The target is the hydrogenase maturation nickel metallochaperone HypA from Phycisphaerae.

Target sequence: MHEMSLAVDLMELVKRYVPPSAYLMTVTVRIGPMHGVVAEALQWAWSAVRGQSAWPQAKLVIETPPWRLSCPRCGRLWEPATVDEHCTCGSVHADIEGGDEFALVSVEVADSDESVENQPRPEVVGHCGLATVV

Starting minibinder sequence: QEFKNLTVEELVAMSKEELLQAKQSNPPAYVGFFDFLITVKRDWEKIEELRLGETYLSIEFKNGTRVVFLPRFSSEEERRMQEELIRRLQQ

Backbone model:
């Protein structure tokens, strides 16, 4: 299912940053509303995926940003009350911004902190411009 | 307020509430960076050390855990700014 595919992809991202010898406590992911994720379903999928990993105890925290609009006239970015809300500059047109985010934001680890910090990990959760989007 | 228009001095001075607003107002690529700063402001009493790795920022807590934040490092200028920020926060 969709949430299962996301959980698998997220575990692959985590493996890029966390050696299997580290004690992974928490994974924080940011998932935009365009993914249509049901949080409870993703949590279930995560529990299945982590059970086959080096970190069967790793908790998942899901951040879901709201829909945002951007103004083509002035560049203002805001969280609208309605999709047709006008920009404060007076523009009657706005673009829907983002909503497709899928990004590993942070990981919480114990016991291998020197290894995590000092290891060469040239691939962040992506690279420049992709650290927050898979 | 766009991240590229903020100075190190401004970032150090921003409150947790101002940082949260900036997080919501900036592209998703900067979320990890703002979460790092928010965590520093929120949990200062629990923090042992702040560290800058080659591709990440981390917080080491007094209880022996570490949180690694995956901020965007898109330019040498941004990297230098983050290095200065870490030094200022630990002073």
């Amino acid at each position: 299912m969709h949430e299962m595919s996301l959980a698998v992809d997220l575990m692959e991202l985590v493996k890029r940053y966390v050696p299997p010898s580290a004690y992974l406590m928490t994974v924080t992911v940011r998932i935009g509303p365009m993914h249509g994720v049901v949080a409870e379903a993703l949590q279930w999928a995560w529990s299945a995926v982590r059970g086959q990993s080096a970190w069967p105890q790793a908790k998942l925290v899901i951040e879901t940003p709201p829909w945002r609009l951007s103004c083509p006239r002035c560049g203002r970015l805001w969280e609208p009350a309605t999709v047709d809300e006008h920009c404060t500059c007076g523009s009657v047109h706005a673009d829907i911004e983002g909503g497709d985010e899928f990004a590993l934001v942070s990981v919480e680890v114990a016991d291998s902190d020197e290894s995590v910090e000092n290891q060469p990990r040239p691939e962040v959760v992506g690279h420049c411009g992709l650290a927050t989007v898979v | 307020q766009e991240f590229k228009n903020l100075t190190v001095e401004e970032l150090v001075a921003m409150s947790k509430e101002e940082l949260l607003q900036a997080k919501q107002s900036n592209p998703p690529a900067y979320v990890g960076f703002f979460d790092f700063l928010i965590t520093v402001k929120r949990d200062w009493e629990k923090i042992e050390e702040l560290r800058l790795g080659e591709t990440y920022l981390s917080i080491e807590f007094k209880n022996g855990t570490r949180v690694v934040f995956l901020p965007r490092f898109s330019s040498e200028e941004e990297r230098r700014m983050q290095e200065e920020l870490i030094r200022r926060l630990q002073q």

All structures and binding effects described here are computed, and none has been measured.

## Round 1: E60D and R66F

The model suggests that E60D with R66F leaves affinity for the target about where it was. In the binder's second strand, Asp60 forms a salt bridge to target Arg121, where Glu60 had no lasting partner. In its third strand, Arg66 had a backbone hydrogen bond with target Val109, whereas Phe66 lies against target Ser106. The binder docks differently, apparently trading one set of contacts for a comparable one. The starting design remains the parent sequence, on which the next substitutions are made.

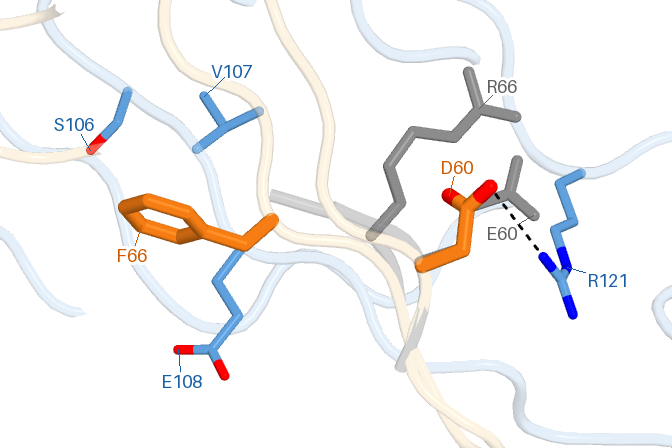
R66F and E60D near target Ser106, Val107, Glu108 and Arg121, with the old binder laid onto the new pose, old side chains gray, new ones orange and target residues blue. Here and below, any dashes link polar atoms that lie close in one sampled model; the description keeps to bonds found in a majority of the models.

## Round 2: P28K and R66N

The likely effect of P28K with R66N is that modelled binding gets neither stronger nor weaker. Binder loop residue Pro28 rested on target Glu101, while Lys28 pairs with target Asp100. Asn66 keeps the bond to target Val109, which uses only main-chain atoms. As the binder shifts, its Asp35 gains a salt bridge to target Arg30, but its Val31 leaves target Arg30 and Val105. Gains and losses seem to cancel, and neither substitution is kept.

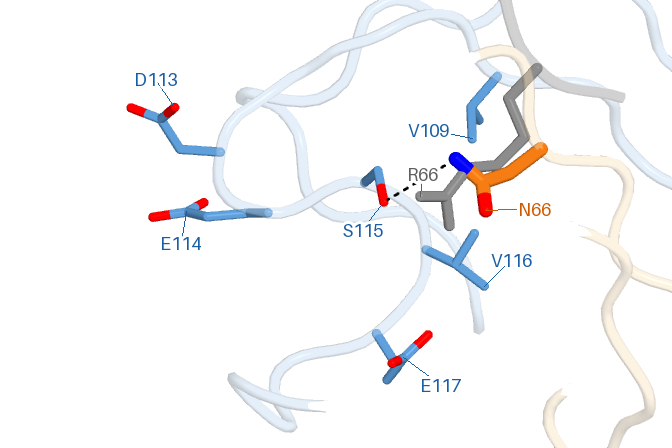
R66N beside target Val109 and the stretch from Asp113 to Glu117.

## Round 3: R51P and R66E

For the variant with R51P and R66E, the predicted affinity declines. In the parent sequence, Arg51 of the first strand forms a salt bridge with target Glu117, and Arg66 bonds to the backbone of target Val109. The variant cannot be placed reliably, so any explanation is an inference: proline removes the charge and suits strands poorly, while glutamate may be repelled by the acidic target segment nearby. Both are dropped.

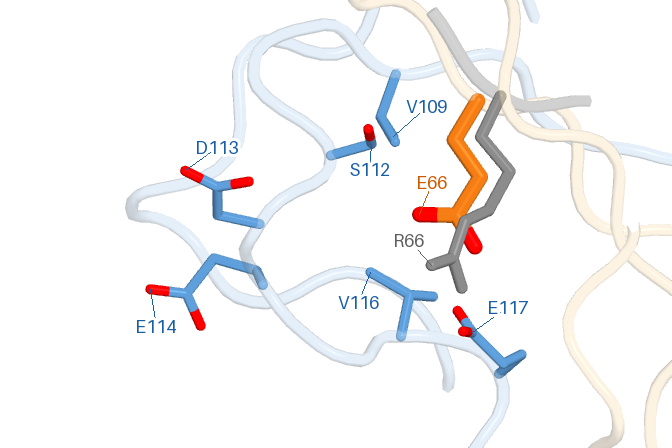
R66E with target Val109, Asp113, Glu114 and Glu117.

## Round 4: Y30Q and F69T

The binder is altered by Y30Q and F69T, and its modelled grip on the target is greatly loosened. Its loop residue Tyr30 had no persistent target contact, while Phe69 in the third strand covered target Ser106. No dependable binding arrangement emerges for the variant. Threonine may be too small to replace the ring's packing surface, though Y30Q could also contribute. The parent sequence stands.

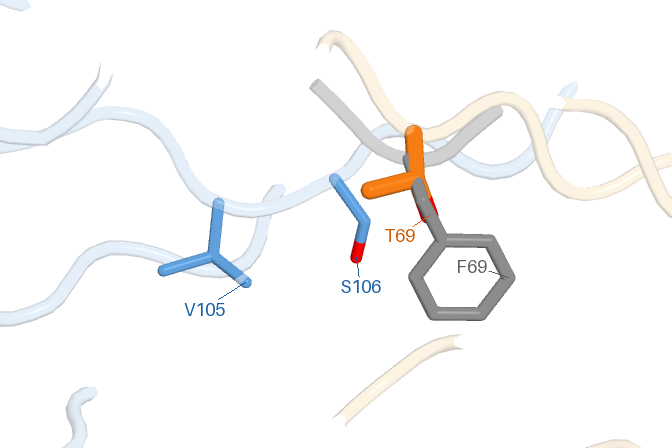
F69T near target Val105 and Ser106, with the variant laid onto the earlier design's pose.

## Round 5: Y56F and L70I

The model suggests that Y56F with L70I leaves affinity essentially unchanged. Binder loop residue Tyr56 lay against target Val116 and Glu117 and hydrogen-bonded to the latter's backbone. Phe56, lacking the hydroxyl, only grazes Val116. In the third strand, Ile70 reproduces leucine's packing against target Tyr17 and Leu104 and its backbone bond with Val105. The tyrosine's bond appears dispensable here, and either aliphatic side chain seems to fit position 70. Neither substitution is retained.

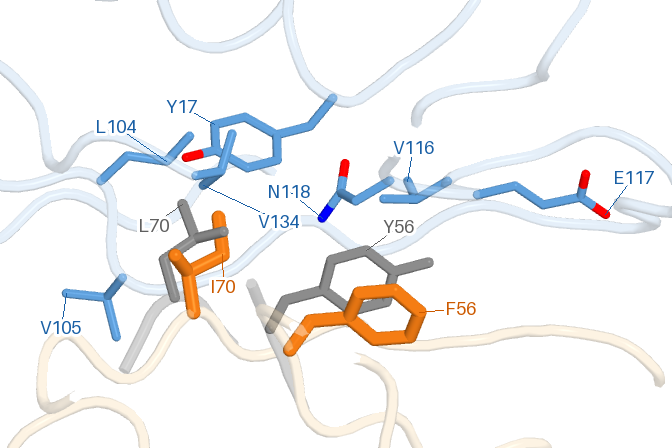
L70I and Y56F with target Tyr17, Leu104, Val105, Val116 and Glu117.

## Round 6: F69Q and S74F

The expected effect of F69Q with S74F is that binding gets weaker. Binder Ser74 sits in a loop without a stable target partner, whereas Phe69 supplied the ring against target Ser106. The variant's placement is uncertain. As in round 4, a polar replacement for Phe69 accompanies a loss, which suggests that the ring matters, although neither round tests it alone. The pair is discarded.

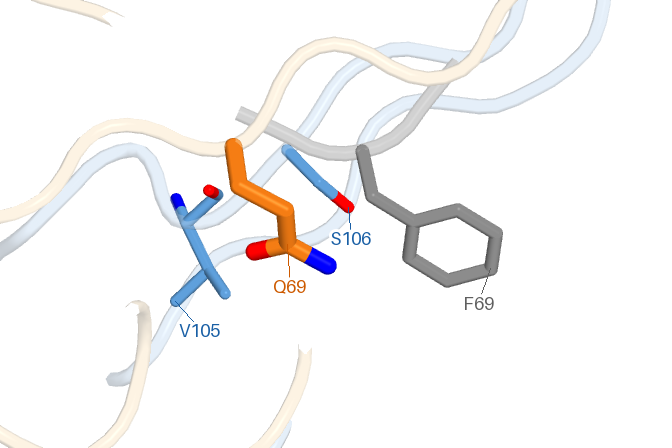
F69Q beside target Val105 and Ser106.

## Round 7: L70Q and R72F

For the variant with L70Q and R72F, the computed affinity declines sharply. Binder Leu70 nestled against target Tyr17 and Leu104, while Arg72 in the following loop only brushed target Cys128 and Gly129. No trustworthy complex is obtained. Placing a polar amide on a hydrophobic patch plausibly costs hydration with little return, but an effect of Phe72 cannot be excluded. The parent sequence is unchanged.

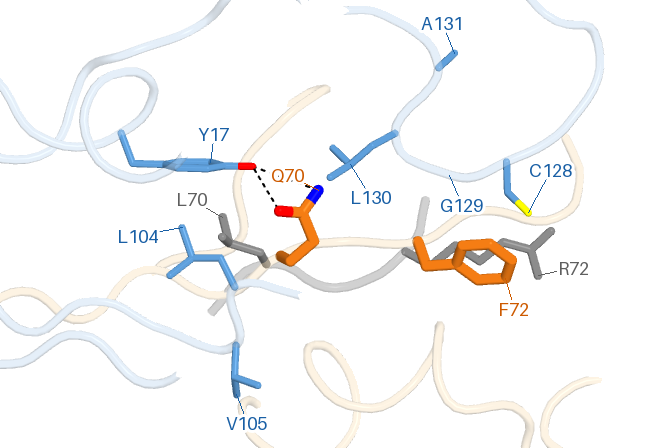
L70Q and R72F with target Tyr17, Leu104, Val105, Cys128 and Gly129.

## Round 8: L70I and S74E

The binder is altered by L70I and S74E, and its predicted grip stays much as it was. Ile70 again preserves the packing with target Tyr17 and Leu104 and the backbone bond to Val105. Binder Glu74, like the serine before it, finds no regular partner, so the added charge has little apparent use. Binder Thr55 slips off target Pro122 without an evident net cost. Neither substitution is carried forward.

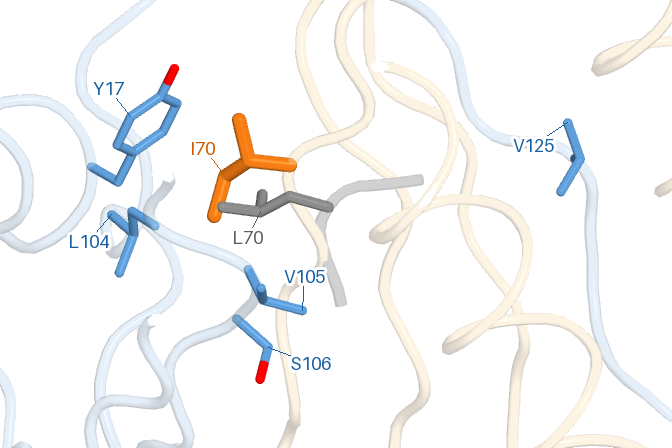
L70I among target Tyr17, Leu104, Val105, Ser106 and Val125.

## Round 9: D35N and R72E

The model suggests that D35N with R72E leaves affinity roughly where it was. Asp35, in the binder's third helix, touched target Val105 and lay close to the like charge of target Glu63. Neutral Asn35 hydrogen-bonds to that glutamate instead. Binder Glu72 loses arginine's faint contact with the target's tail. Relief of repulsion looks favorable, and the contacts do not clearly show why no gain follows. The parent sequence stays.

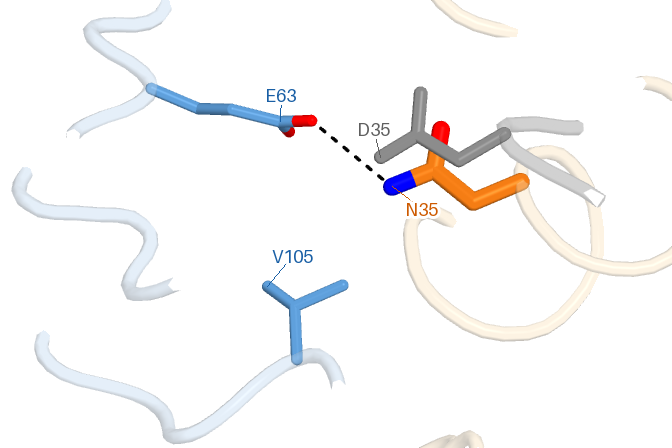
D35N beside target Glu63 and Val105.

## Round 10: L70I and R72Q

The predicted effect of L70I with R72Q is that binding gets stronger. Binder Ile70 maintains leucine's contacts with target Tyr17, Leu104 and Val105. Where Arg72 skimmed target Cys128 and Gly129, the shorter, neutral Gln72 settles against target Val125 and hydrogen-bonds to its backbone. Since L70I brought no gain in two earlier pairings, glutamine is the more plausible contributor, though it is not tested alone. Both substitutions enter the parent sequence.

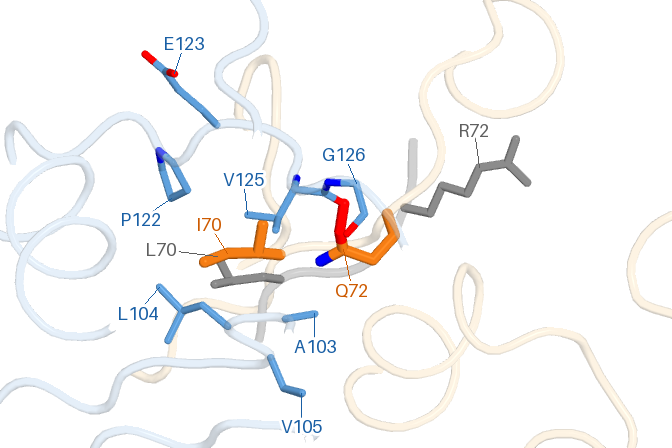
L70I and R72Q with target Ala103, Leu104, Val105 and Val125.

## Round 11: V68F and F69K

For the variant with V68F and F69K, the expected affinity declines. Binder Val68 met target Val107 through both packing and a backbone hydrogen bond. In the new docking arrangement, Phe68 takes over Phe69's place on target Ser106, and Lys69 reaches target Tyr17 and the Val105 backbone, the partners of Ile70 in the parent sequence. The third strand thus seems to slide by one residue into a poorer register. The variant is set aside.

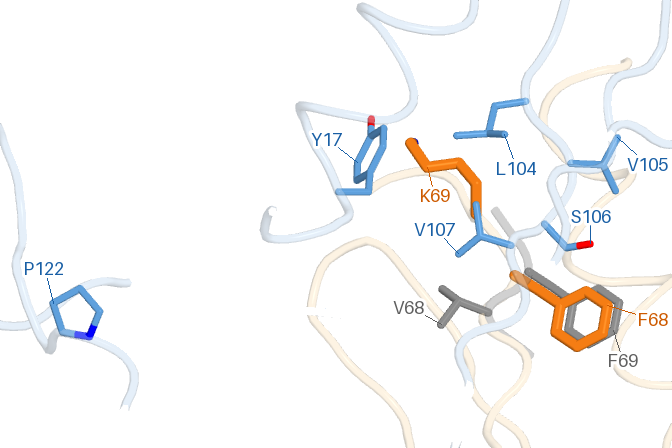
V68F and F69K with target Tyr17 and Leu104 through Val107.

## Round 12: T65V and I70E

The binder is altered by T65V and I70E, and its computed grip becomes far looser. In its third strand, Thr65 touched target Ala110, and Ile70 occupied the patch formed by target Tyr17 and Leu104. The variant's contacts cannot be assigned reliably. Burying a carboxylate on that patch should be costly, consistent with the glutamine of round 7, although T65V may share responsibility. Neither is kept.

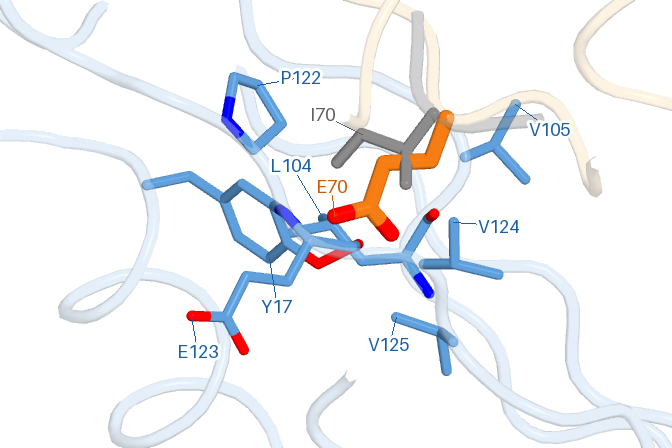
I70E near target Tyr17, Leu104 and Val105, with the variant laid onto the earlier design's pose.

## Round 13: T55D and T65R

The model suggests that T55D with T65R leaves affinity higher than before. Binder loop residue Thr55 leaned on target Pro122, whereas Asp55 forms a salt bridge with Arg16 and a hydrogen bond with Tyr17, both in a target helix. Binder Arg65 exchanges threonine's contact with target Ala110 for packing against target Met25 and a salt bridge to Glu108. Each new charge meets its opposite, so either or both may explain the gain. Both join the parent sequence.

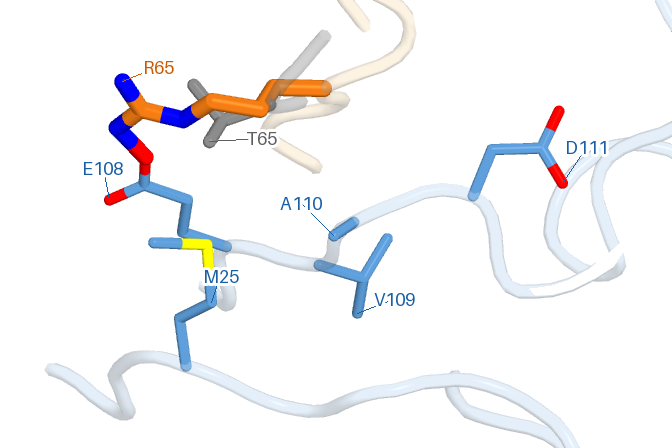
T65R with target Met25, Glu108 and Ala110.

## Round 14: E48D and D55P

The effect of E48D with D55P is that predicted binding gets weaker. Position 48, in the binder's first strand, has no sustained target contact with either side chain. Pro55 gives up aspartate's links to target Arg16 and Tyr17 and lies against target His127 instead, as does binder Tyr56. Binder Val68 also loses its packing with target Val107. The new contacts seem a poor exchange for the polar pairing, and the parent sequence keeps Glu48 and Asp55.

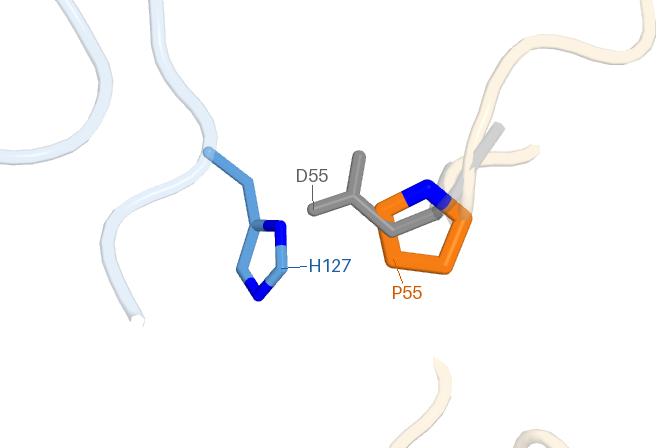
D55P beside target His127, with the old binder laid onto the new pose.

## Round 15: P28S and Y30A

For the variant with P28S and Y30A, the predicted affinity improves. Both lie in the loop before the binder's third helix. Ser28 touches target Glu101 as proline did, and Ala30, like tyrosine, has no settled target contact. The contacts do not explain the gain, although a more flexible, less bulky loop might let the binder seat better. Both substitutions are carried forward.

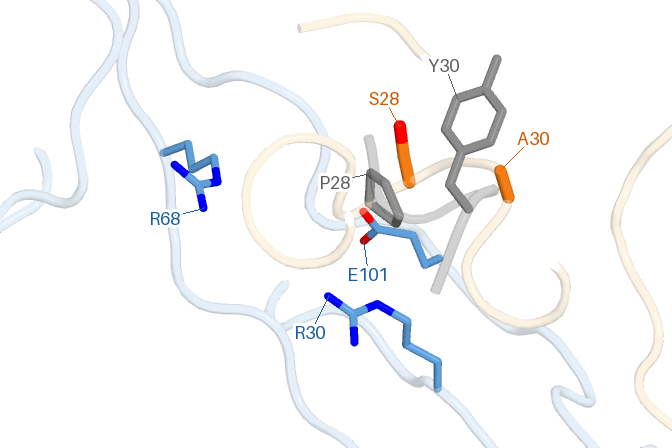
P28S and Y30A with target Arg30, Arg68 and Glu101.

## Round 16: K23R and Q72H

The binder is altered by K23R and Q72H, and its modelled grip is tightened. Arg23, in its second helix, retains lysine's salt bridge to target Glu63 and remains near the like charge of target Arg30. Binder Gln72 by now only grazes target Ala103 and Leu104, whereas His72 rests on Ala103 and hydrogen-bonds to the Leu104 backbone. The imidazole may secure this end of the strand pairing, though its share cannot be separated from that of Arg23. Both enter the parent sequence.

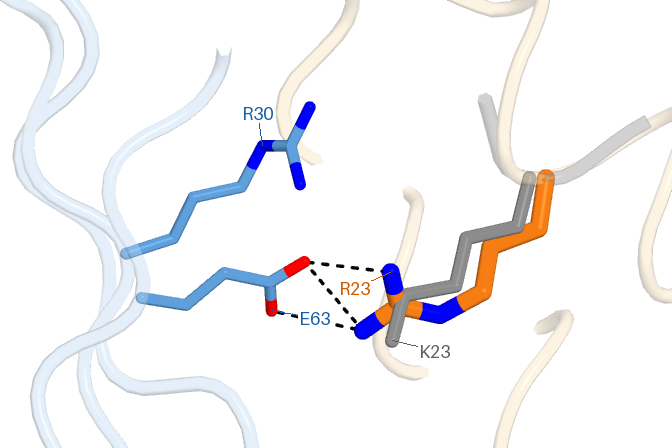
K23R beside target Arg30 and Glu63.

## Round 17: D35F and V68W

The model suggests that D35F with V68W leaves affinity far lower than before. Binder Asp35 scarcely reached target Val105, while Phe35 presses on both Val105 and Glu63. Binder Trp68 keeps valine's contacts with target Val107 and adds Val18, Pro19 and Val109. Despite this extra packing, binder Asp55 loses its hydrogen bond to target Tyr17. The rings may displace the binder or shield Glu63 from water, but the size of the loss is not evident from the contacts. Neither is adopted.

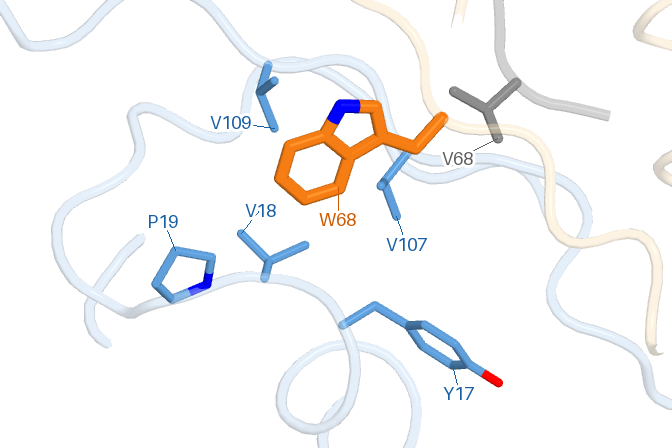
V68W among target Tyr17, Val18, Pro19, Val107 and Val109.

## Round 18: S25A and D35T

The expected effect of S25A with D35T is that binding gets much weaker. Ser25, in the binder's second helix, made a backbone hydrogen bond to target Arg68 that Ala25 lacks. Binder Thr35, like aspartate, hardly meets target Val105. The binder shifts, and its Arg23 loses the salt bridge to target Glu63. Since alanine has the same backbone groups as serine, the damage probably comes indirectly, through repositioning of the helices. The parent sequence is retained.

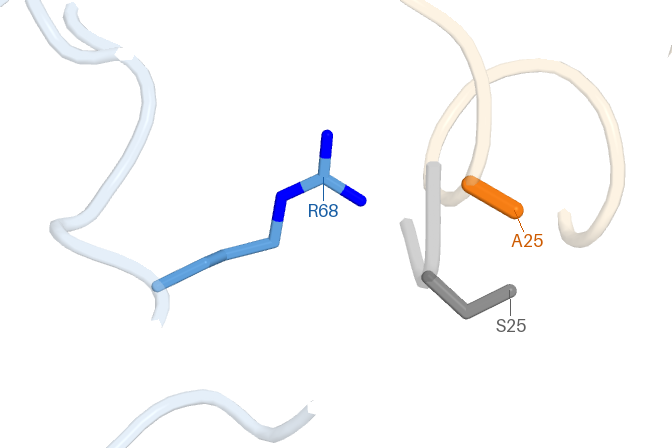
S25A beside target Arg68.

## What the target favors

The best design is that of round 16, which is predicted to bind far better than the start, through a confidently modelled interface. It carries K23R, P28S, Y30A, T55D, T65R, L70I and R72H.

Final sequence: QEFKNLTVEELVAMSKEELLQARQSNPSAAVGFFDFLITVKRDWEKIEELRLGEDYLSIEFKNGRRVVFIPHFSSEEERRMQEELIRRLQQ

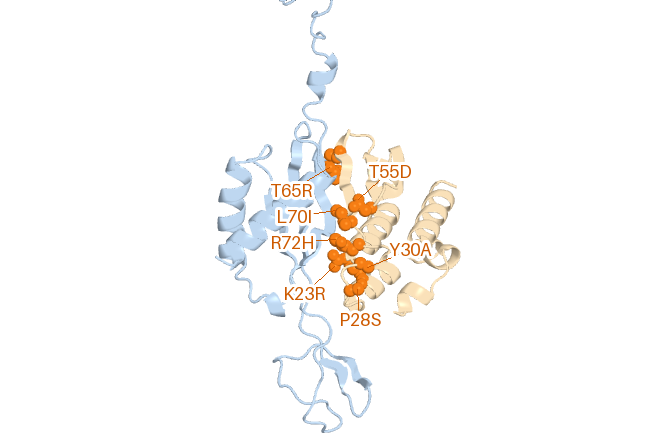
The final complex, with the target pale blue, the binder pale orange and side chains that differ from the start as orange spheres.

The predictions favor a binder strand, residues 65 to 70, paired with the target backbone at Val109, Val107 and Val105. Because substitutions come in pairs, the preferences at single positions are inferred. The strand does best with compact Val68, aromatic Phe69 over target Ser106, and leucine or isoleucine at position 70 against target Tyr17 and Leu104. Position 66 tolerates some variation.

Around this core, the predictions favor complementary polar groups: binder Asp55 for target Arg16 and Tyr17, binder Arg65 for target Glu108, and a positive residue at binder position 23 for target Glu63. Binder position 72 suits a neutral hydrogen-bonding side chain such as histidine or glutamine, and positions 28 and 30 suit small residues. The binder's helices contribute Val31 against target Arg30 and Val105, and backbone bonds from Gln24 and Ser25 to target Arg68. The changes to avoid, on these predictions, are polar or charged residues at binder positions 69 and 70, large rings at 68, proline in place of a salt-bridging residue, and substitutions that draw the second helix away from its partners.